How can an antibody grip a surface that mixes charged, small polar and greasy side chains? This site, made of helices and loops on a bacterial DUF5615 domain-containing protein, sets arginines and a glutamate among threonines, serines, valines and a methionine. A binder must cover the nonpolar parts while finding partners for the polar groups it buries.

Target: MRLLFDQNLPPRLVTTLVTMYPGSVHVSMVGFDRAADRLVSDYACDHGYIVVTKDADFTELALASGSGLKVVWLRLGNCTTSKIEMVLRDCREAISRLGEDPDARVLSLE

Starting antibody Fv: VH: QVQLKQSGAELMKPGASVKISCKATGYSITGHFMEWVKQRPGHGLEWIGEILPMFDYTNYNEKFKGKATLTADTSSNTAYMQLSSLTSEDSAVYYCARDGRSRRTGLYITAFLFWGQGTSVTVSS VL: DIQLTQSPASLSASVGETVTITCRASGNIGDNLAWYQQKQGKSPQLLVYNADNLIDGVPSRFSGSGSGTQYSLKINSLQPEDFGNYYCQHHDPDPITFGGGTKLELK

The two are predicted to dock like this:
């Protein structure tokens, strides 16, 4: 299962989560650090990523008919990188179910 | 045990370039961010930028864009910083540094746990 | 960019005293704050991360506290080895910045 971390998340999550989520990347590492949300969504769908974001706007894209986009929506507010890592580790099974269920689009975490 | 060993002191002329090395032992630099920090007397600590060699990813403080260039050689397990067009403002001690994890919890430490010994650069007038 | 303002810039104290150093952020940094000690001629050493987590091997007389924009480092019962410079740092959001430092001197 591969995660694509949105611009508003720390790039270090790629290295801190490498064992649990191998092959995950941050948008800045694939040239999308200033890209429109639709371009990021298209890239995620084309390459089999689940987008991780603090931004509700991606949930609208995920729920659009025919998108195929899957989103983990972090409702954590301002918090440490350690907290974000812990939440993503603790919710590994729920994120796996999001990825495997063809009808699931959005997982909201807090 | 993680160790970072930097190259020795440099005496430089204005307008020249210098390349500082940071050799890592005890881990592979490929999958870890390497941070670079400048310290001048009276100016405290300034973050220059970081490199993640796996992606050839660099992220610079805007203040240092065009001044500093970060590279890495994974075969020698060594990170580098080049400073160009040297002026007296570049006279400083330069550090490489790395994050870590808590031994107690295994969680990520969002700070610089391991530091090189520093490299003094002096630019003559 | 987040600016970190340390207070005081310098402080004189005696062995056995308790001191507090403060760090104010220009915006909410979500507890992404660290404290470093630097002795003359040496590299900085990490004391505290995530505002209040003490690094293993750092004496328990050191403690960090705070949230949002206001953070403190407290040193109970100062020892001779505690004199030196102290820096706060935030790690998120980008770019990483440091406070201006606090010089702690023996009175």
């Amino acid at each position: 299962m591969r995660l694509l971390f949105d611009q508003n998340l720390p790039p270090r999550l790629v290295t801190t989560l490498v064992t649990m989520y191998p092959g995950s990347v941050h948008v800045s590492m694939v040239g999308f650090d200033r890209a429109a949300d639709r371009l990021v969504s298209d890239y995620a769908c084309d390459h089999g990523y689940i987008v991780v974001t603090k931004d509700a706007d991606f949930t609208e894209l995920a729920l659009a008919s025919g998108s195929g986009l899957k989103v983990v929506w972090l409702r954590l507010g301002n918090c440490t990188t350690s907290k974000i890592e812990m939440v993503l580790r603790d919710c590994r099974e729920a994120i796996s179910r999001l990825g495997e269920d063809p009808d699931a689009r959005v997982l909201s975490l807090e | 045990q993680v160790q970072l060993k930097q190259s020795g002191a440099e005496l430089m002329k204005p307008g020249a370039s210098v390349k500082i090395s940071c050799k890592a032992t005890g881990y592979s630099i490929t999958g870890h961010f390497m941070e670079w920090v400048k310290q001048r007397p009276g100016h405290g600590l300034e973050w220059i930028g970081e490199i993640l060699p796996m992606f050839d990813y660099t992220n610079y403080n805007e203040k240092f864009k065009g001044k500093a260039t970060l590279t890495a050689d994974t075969s020698s397990n060594t990170a580098y910083m080049q400073l160009s067009s040297l002026t007296s403002e570049d006279s400083a001690v330069y550090y490489c540094a790395r994050d870590g994890r808590s031994r107690r919890t295994g969680l990520y430490i969002t700070a610089f746990l391991f530091w090189g010994q520093g490299t003094s650069v002096t630019v003559s007038s | 960019d987040i600016q970190l303002t340390q207070s005081p810039a310098s402080l004189s104290a005696s062995v056995g005293e308790t001191v507090t150093i403060t760090c104010r952020a220009s915006g909410n940094i979500g507890d992404n704050l660290a404290w470093y000690q630097q002795k003359q001629g040496k590299s900085p050493q990490l004391l505290v991360y995530n505002a209040d987590n003490l690094i293993d091997g750092v004496p328990s007389r050191f403690s960090g506290s705070g949230s949002g924009t206001q953070y403190s480092l407290k040193i109970n019962s100062l020892q001779p080895e505690d004199f030196g410079n102290y820096y706060c740092q935030h790690h998120d959001p980008d770019p990483i910045t440091f406070g201006g430092g606090t010089k702690l001197e023996l009175k």

H: and L: mark the antibody's heavy and light chains, each numbered sequentially, and target residues have no prefix. All structures and binding changes are computational predictions, unconfirmed by measurement. Each variant is built on and compared with the template, the best design so far.

## H:Y108E and L:N32L

What happens when glutamate replaces H:Y108, which lies against R12, T16 and T81, and leucine replaces L:N32, which hydrogen-bonds to the C79 backbone?

The variant is predicted to bind far worse. No reliable pose emerges, so blame is hard to assign, but losing both a broad ring and a hydrogen-bonding amide is plausibly costly.

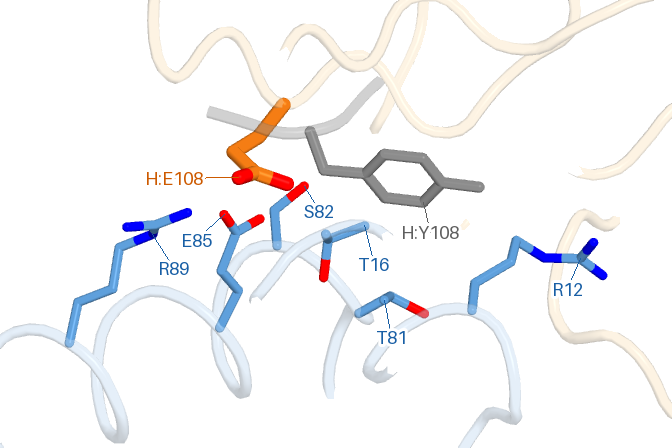
H:Y108E, overlaid on the template's pose near R12, T16 and T81, with the old side chain gray, the new one orange and target residues blue. The close-ups each come from a single predicted structure, whose polar contacts are dashed; the text follows the consensus of the predictions, so the two can differ.

## H:F55Y and H:R101M

H:F55 covers V14, V25 and M29, while H:R101 forms a salt bridge with E85 and a hydrogen bond to the T16 backbone. How do tyrosine and methionine compare?

They underperform in silico. H:Y55 bonds to the S24 backbone but leaves V14, and H:M101 makes no lasting contact. The missing salt bridge is a likely cost.

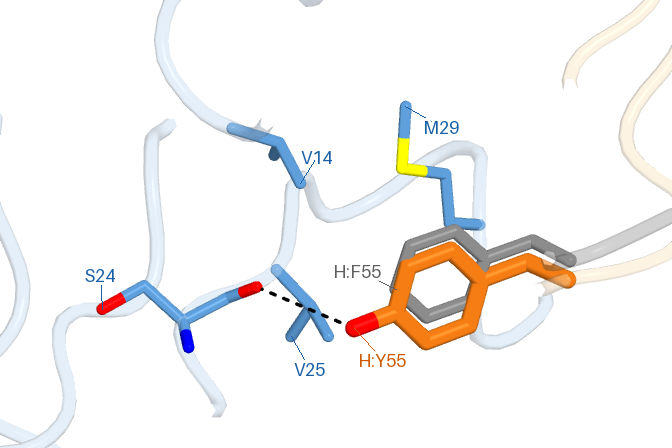
H:F55Y with V14, S24, V25 and M29.

## H:G31K and H:L52Y

What comes of enlarging H:G31, which grazes T15, and H:L52, which rests on T15 and M29?

A much weaker binder is expected. The complex cannot be modelled with confidence. Tyrosine may crowd the leucine's space, though the lysine could also be responsible.

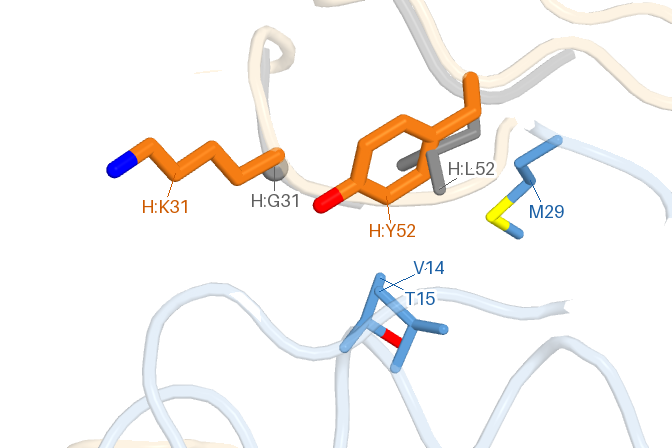
H:L52Y and H:G31K, overlaid on the template's pose, with V14, T15 and M29.

## H:T110D and L:P93V

H:T110, in CDR-H3, touches T81, and L:P93 has no stable target contact. What do aspartate and valine change?

This pair is predicted to be beneficial and becomes the template. H:D110 forms a salt bridge with R12 and hydrogen-bonds to T81, while L:V93 makes no steady contact. A short carboxylate serving both an arginine and a hydroxyl probably explains the gain, although it is not tested alone.

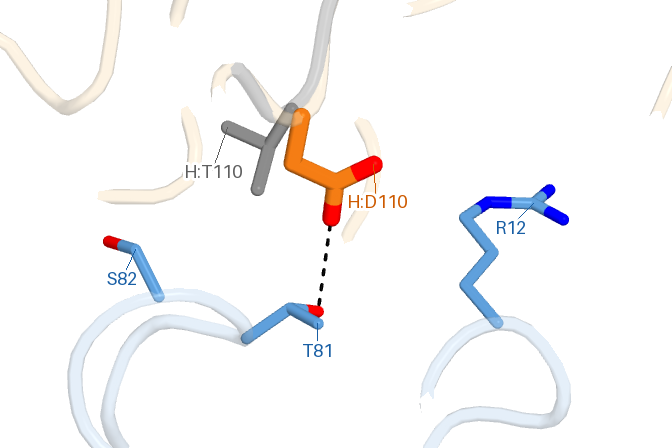
H:T110D with R12, T81 and S82.

## H:Y57W and H:R103E

What if H:Y57, which lies on S28 and M29, becomes tryptophan, and the noncontacting H:R103 reverses its charge?

The variant is predicted to bind more tightly, and both substitutions are kept. H:W57 extends to P11 and hydrogen-bonds to S28, suggesting that a wide ring with a donor suits this mixed patch. H:E103 stays out of contact but may reduce repulsion from the target's arginines.

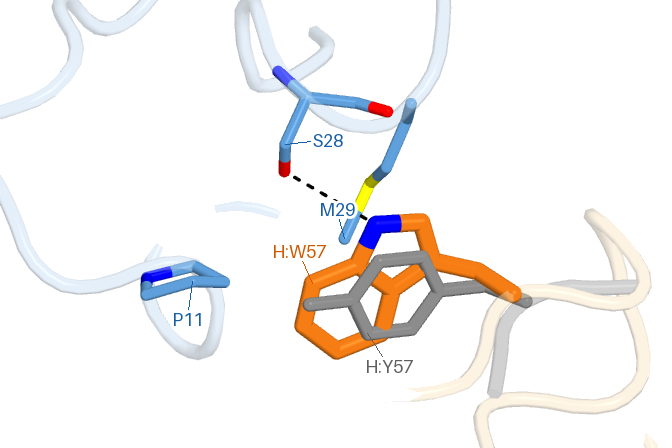
H:Y57W with P11, S28 and M29.

## H:G31Y and L:N50F

How do aromatic rings fare at H:G31, beside T15, and at L:N50, which touches T80 and hydrogen-bonds to S82?

The design underperforms badly in silico. H:Y31 only brushes T15, and L:F50 meets S82 without a hydrogen bond. The binder shifts and H:R101 loses E85, so the rings seem to trade polar pairing for little extra packing.

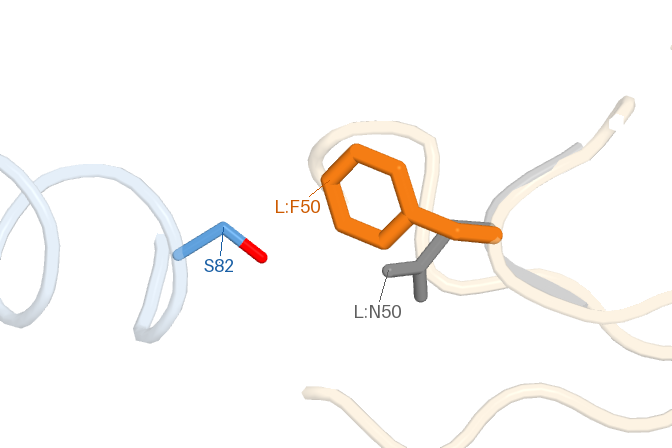
L:N50F beside S82, with the template overlaid on the new pose.

## H:G31L and H:L113G

What follows when leucine replaces H:G31, near T15, and glycine replaces H:L113, a CDR-H3 residue with no steady target contact?

Predicted binding is far weaker. H:L31 reaches V18, but H:R101 loses its bond to T16. The contacts hardly explain so large a drop; glycine may loosen the loop.

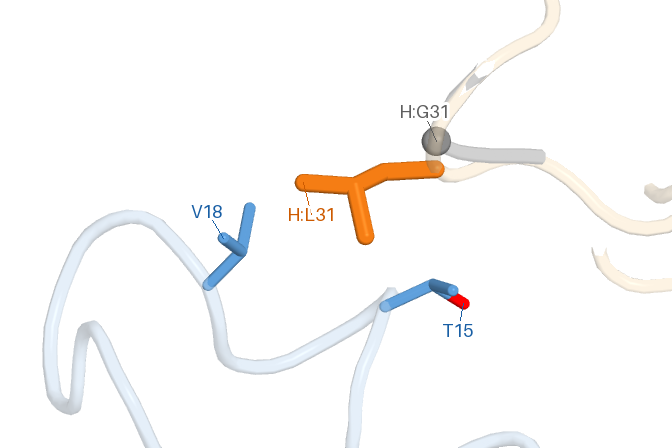
H:G31L with T15 and V18.

## H:G31L, H:L113G and L:D94N

Does the same pair behave differently when L:D94, also out of contact, becomes asparagine?

This variant too is predicted to bind far worse than the template. H:L31 again meets V18, L:N94 finds no partner, and the bonds from H:R101 to T16 and H:D110 to T81 disappear, consistent with a disturbed CDR-H3.

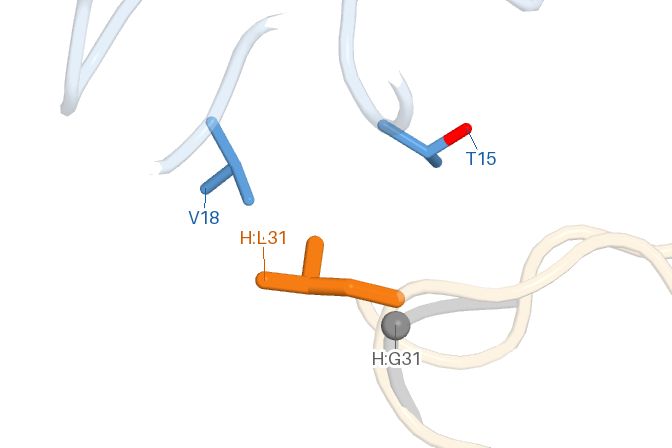
H:G31L in this variant, with T15 and V18.

## H:F55Y and H:Y108M

What if H:F55, over V14, V25 and M29, gains a hydroxyl, while methionine replaces H:Y108, which spans R12, T16, T81 and S82?

The result is expected to be a weaker binder. H:Y55 gives up V14, and H:M108 retains only T16. A flexible chain apparently cannot match the ring's coverage.

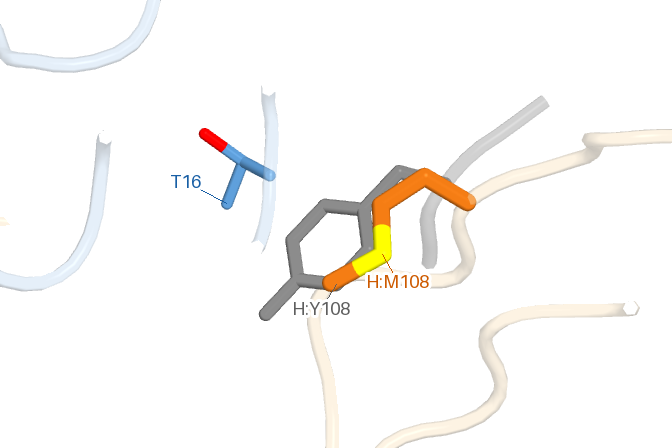
H:Y108M beside T16, with the template overlaid on the new pose.

## H:F55Y, H:Y108L and L:N28S

How does H:F55Y fare alongside leucine at H:Y108 and serine at L:N28, whose backbone bonds to N78?

The combination is predicted to be strongly deleterious. Neither H:L108 nor L:S28 holds the target, H:Y55 again leaves V14, and H:D110 loses T81. The tyrosine at H:108 may help position its neighbors as well.

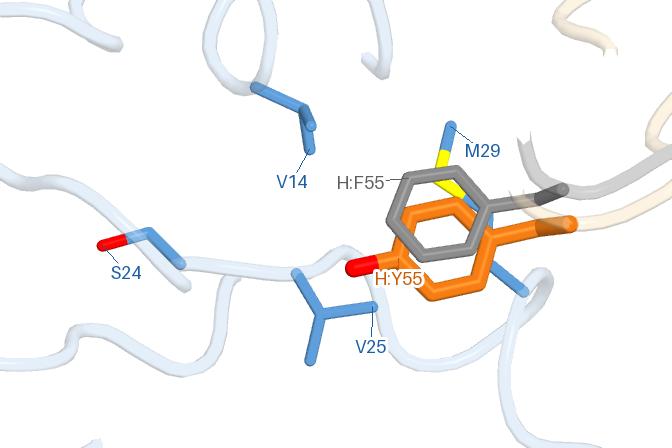
H:F55Y with V14, S24, V25 and M29.

## H:G31L, L:D94N and L:P95Y

What happens when H:G31, grazing T15, becomes leucine, and the noncontacting CDR-L3 residues L:D94 and L:P95 become asparagine and tyrosine?

The variant outperforms the template in silico and replaces it. H:L31 sits against V18, and L:N94 brushes Q7. L:Y95 makes no steady contact, yet L:V93 now rests on N8 and L9, so removing the proline may reshape the loop. Since H:G31L and L:D94N also appear in a variant that fares poorly, the difference lies in keeping H:L113, adding L:P95Y, or both.

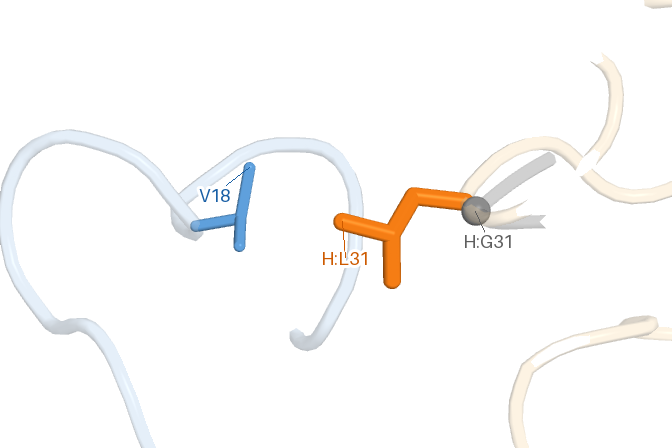
H:G31L beside V18.

## H:F33P, H:F55S and L:G30P

H:F33 covers P11, R12 and T15, H:F55 covers V14, V25 and M29, and L:G30 skims N78, C79 and T80. What do two prolines and a serine do here?

They are predicted to weaken binding greatly. L:P30 settles against its loop, but H:P33 and H:S55 scarcely reach the target, and the binder moves. Losing both rings probably strips away too much nonpolar contact.

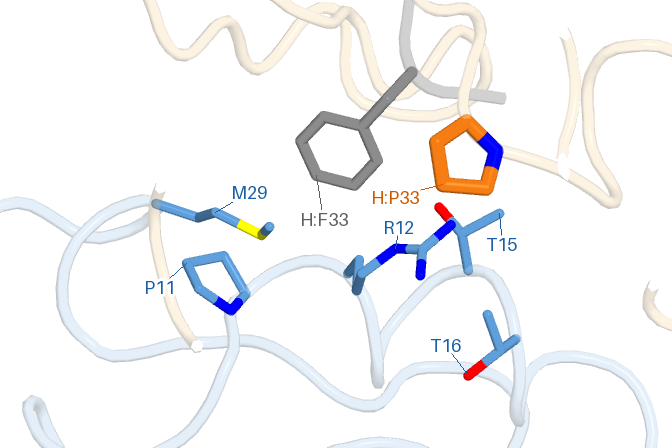
H:F33P with P11, R12, T15, T16 and M29.

## H:F55Y and L:H91R

What if tyrosine replaces H:F55 on its nonpolar patch while arginine replaces L:H91, which touches and hydrogen-bonds to R12?

The pair is predicted to be roughly neutral, and the template stays. H:Y55 keeps V14, V25 and M29, hinting that its earlier partners cause much of those losses. L:R91 still touches R12 but exchanges hydrogen bonding for a nearby like charge, a tolerance the contacts do not explain.

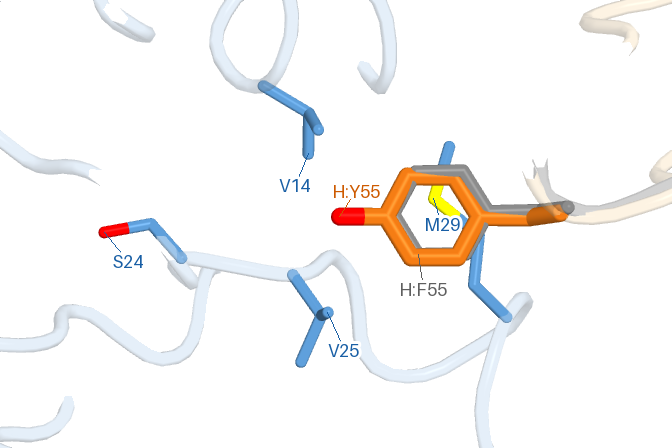
H:F55Y with V14, S24, V25 and M29.

## H:Y108M and L:G30L

How does methionine at H:Y108, with its spread from R12 to S82, combine with leucine at L:G30, which skims N78, C79 and T80?

A far weaker binder is expected. L:L30 lies against those loop residues, but H:M108 merely brushes E85 and R89, and H:D110 loses its bond to T81. The added packing seems not to repay the missing ring.

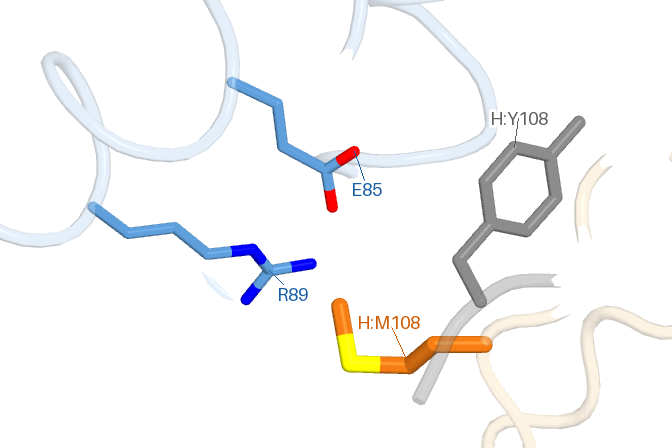
H:Y108M near E85 and R89, with the template overlaid on the new pose.

## H:Y108R, L:D31E and L:V93Y

What comes of arginine at H:Y108, over R12, T16, T81 and S82, glutamate at L:D31, grazing T80, and tyrosine at L:V93, against N8 and L9?

The variant is predicted to bind worse. The pose changes, and L:Y93 hydrogen-bonds to K54 and the C79 backbone, while L:E31 touches nothing steadily. H:R108 ends up against R89, where repulsion may compound the loss of the ring.

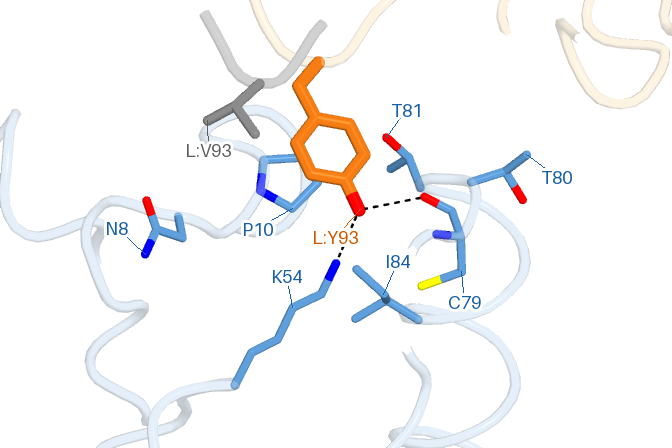
L:V93Y with N8, P10, K54, C79, T80, T81 and I84.

## What this target wants

The best design carries H:G31L, H:Y57W, H:R103E, H:T110D, L:P93V, L:D94N and L:P95Y, and is predicted to bind far better than the starting antibody.

Final sequence: VH: QVQLKQSGAELMKPGASVKISCKATGYSITLHFMEWVKQRPGHGLEWIGEILPMFDWTNYNEKFKGKATLTADTSSNTAYMQLSSLTSEDSAVYYCARDGRSERTGLYIDAFLFWGQGTSVTVSS VL: DIQLTQSPASLSASVGETVTITCRASGNIGDNLAWYQQKQGKSPQLLVYNADNLIDGVPSRFSGSGSGTQYSLKINSLQPEDFGNYYCQHHDVNYITFGGGTKLELK

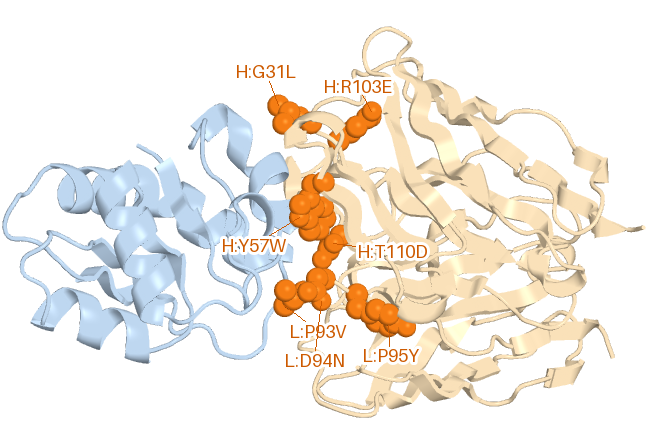
The final complex, with the target pale blue, the binder pale orange and side chains that differ from the start as orange spheres.

The predictions favor surrounding R12 with rings and hydrogen-bond partners: H:F33, H:Y108, the carboxylate of H:D110 and the CDR-L3 backbone. Around V14, V25 and M29 they favor nonpolar cover from H:L52 and an aromatic H:55, with H:W57 bridging P11 and S28 and H:L31 reaching V18. Near C79, T80 and S82 they favor the small amides L:N32 and L:N50, and opposite E85, the positive charge of H:R101.

Because substitutions come in groups, individual effects remain inferences. The most consistent warning is against replacing H:Y108, since every variant that does so underperforms in silico. The predictions also disfavor removing the rings at H:33 and H:55, putting hydrophobic groups in place of those amides, and introducing glycine at H:113, even though that position makes no steady contact with the target.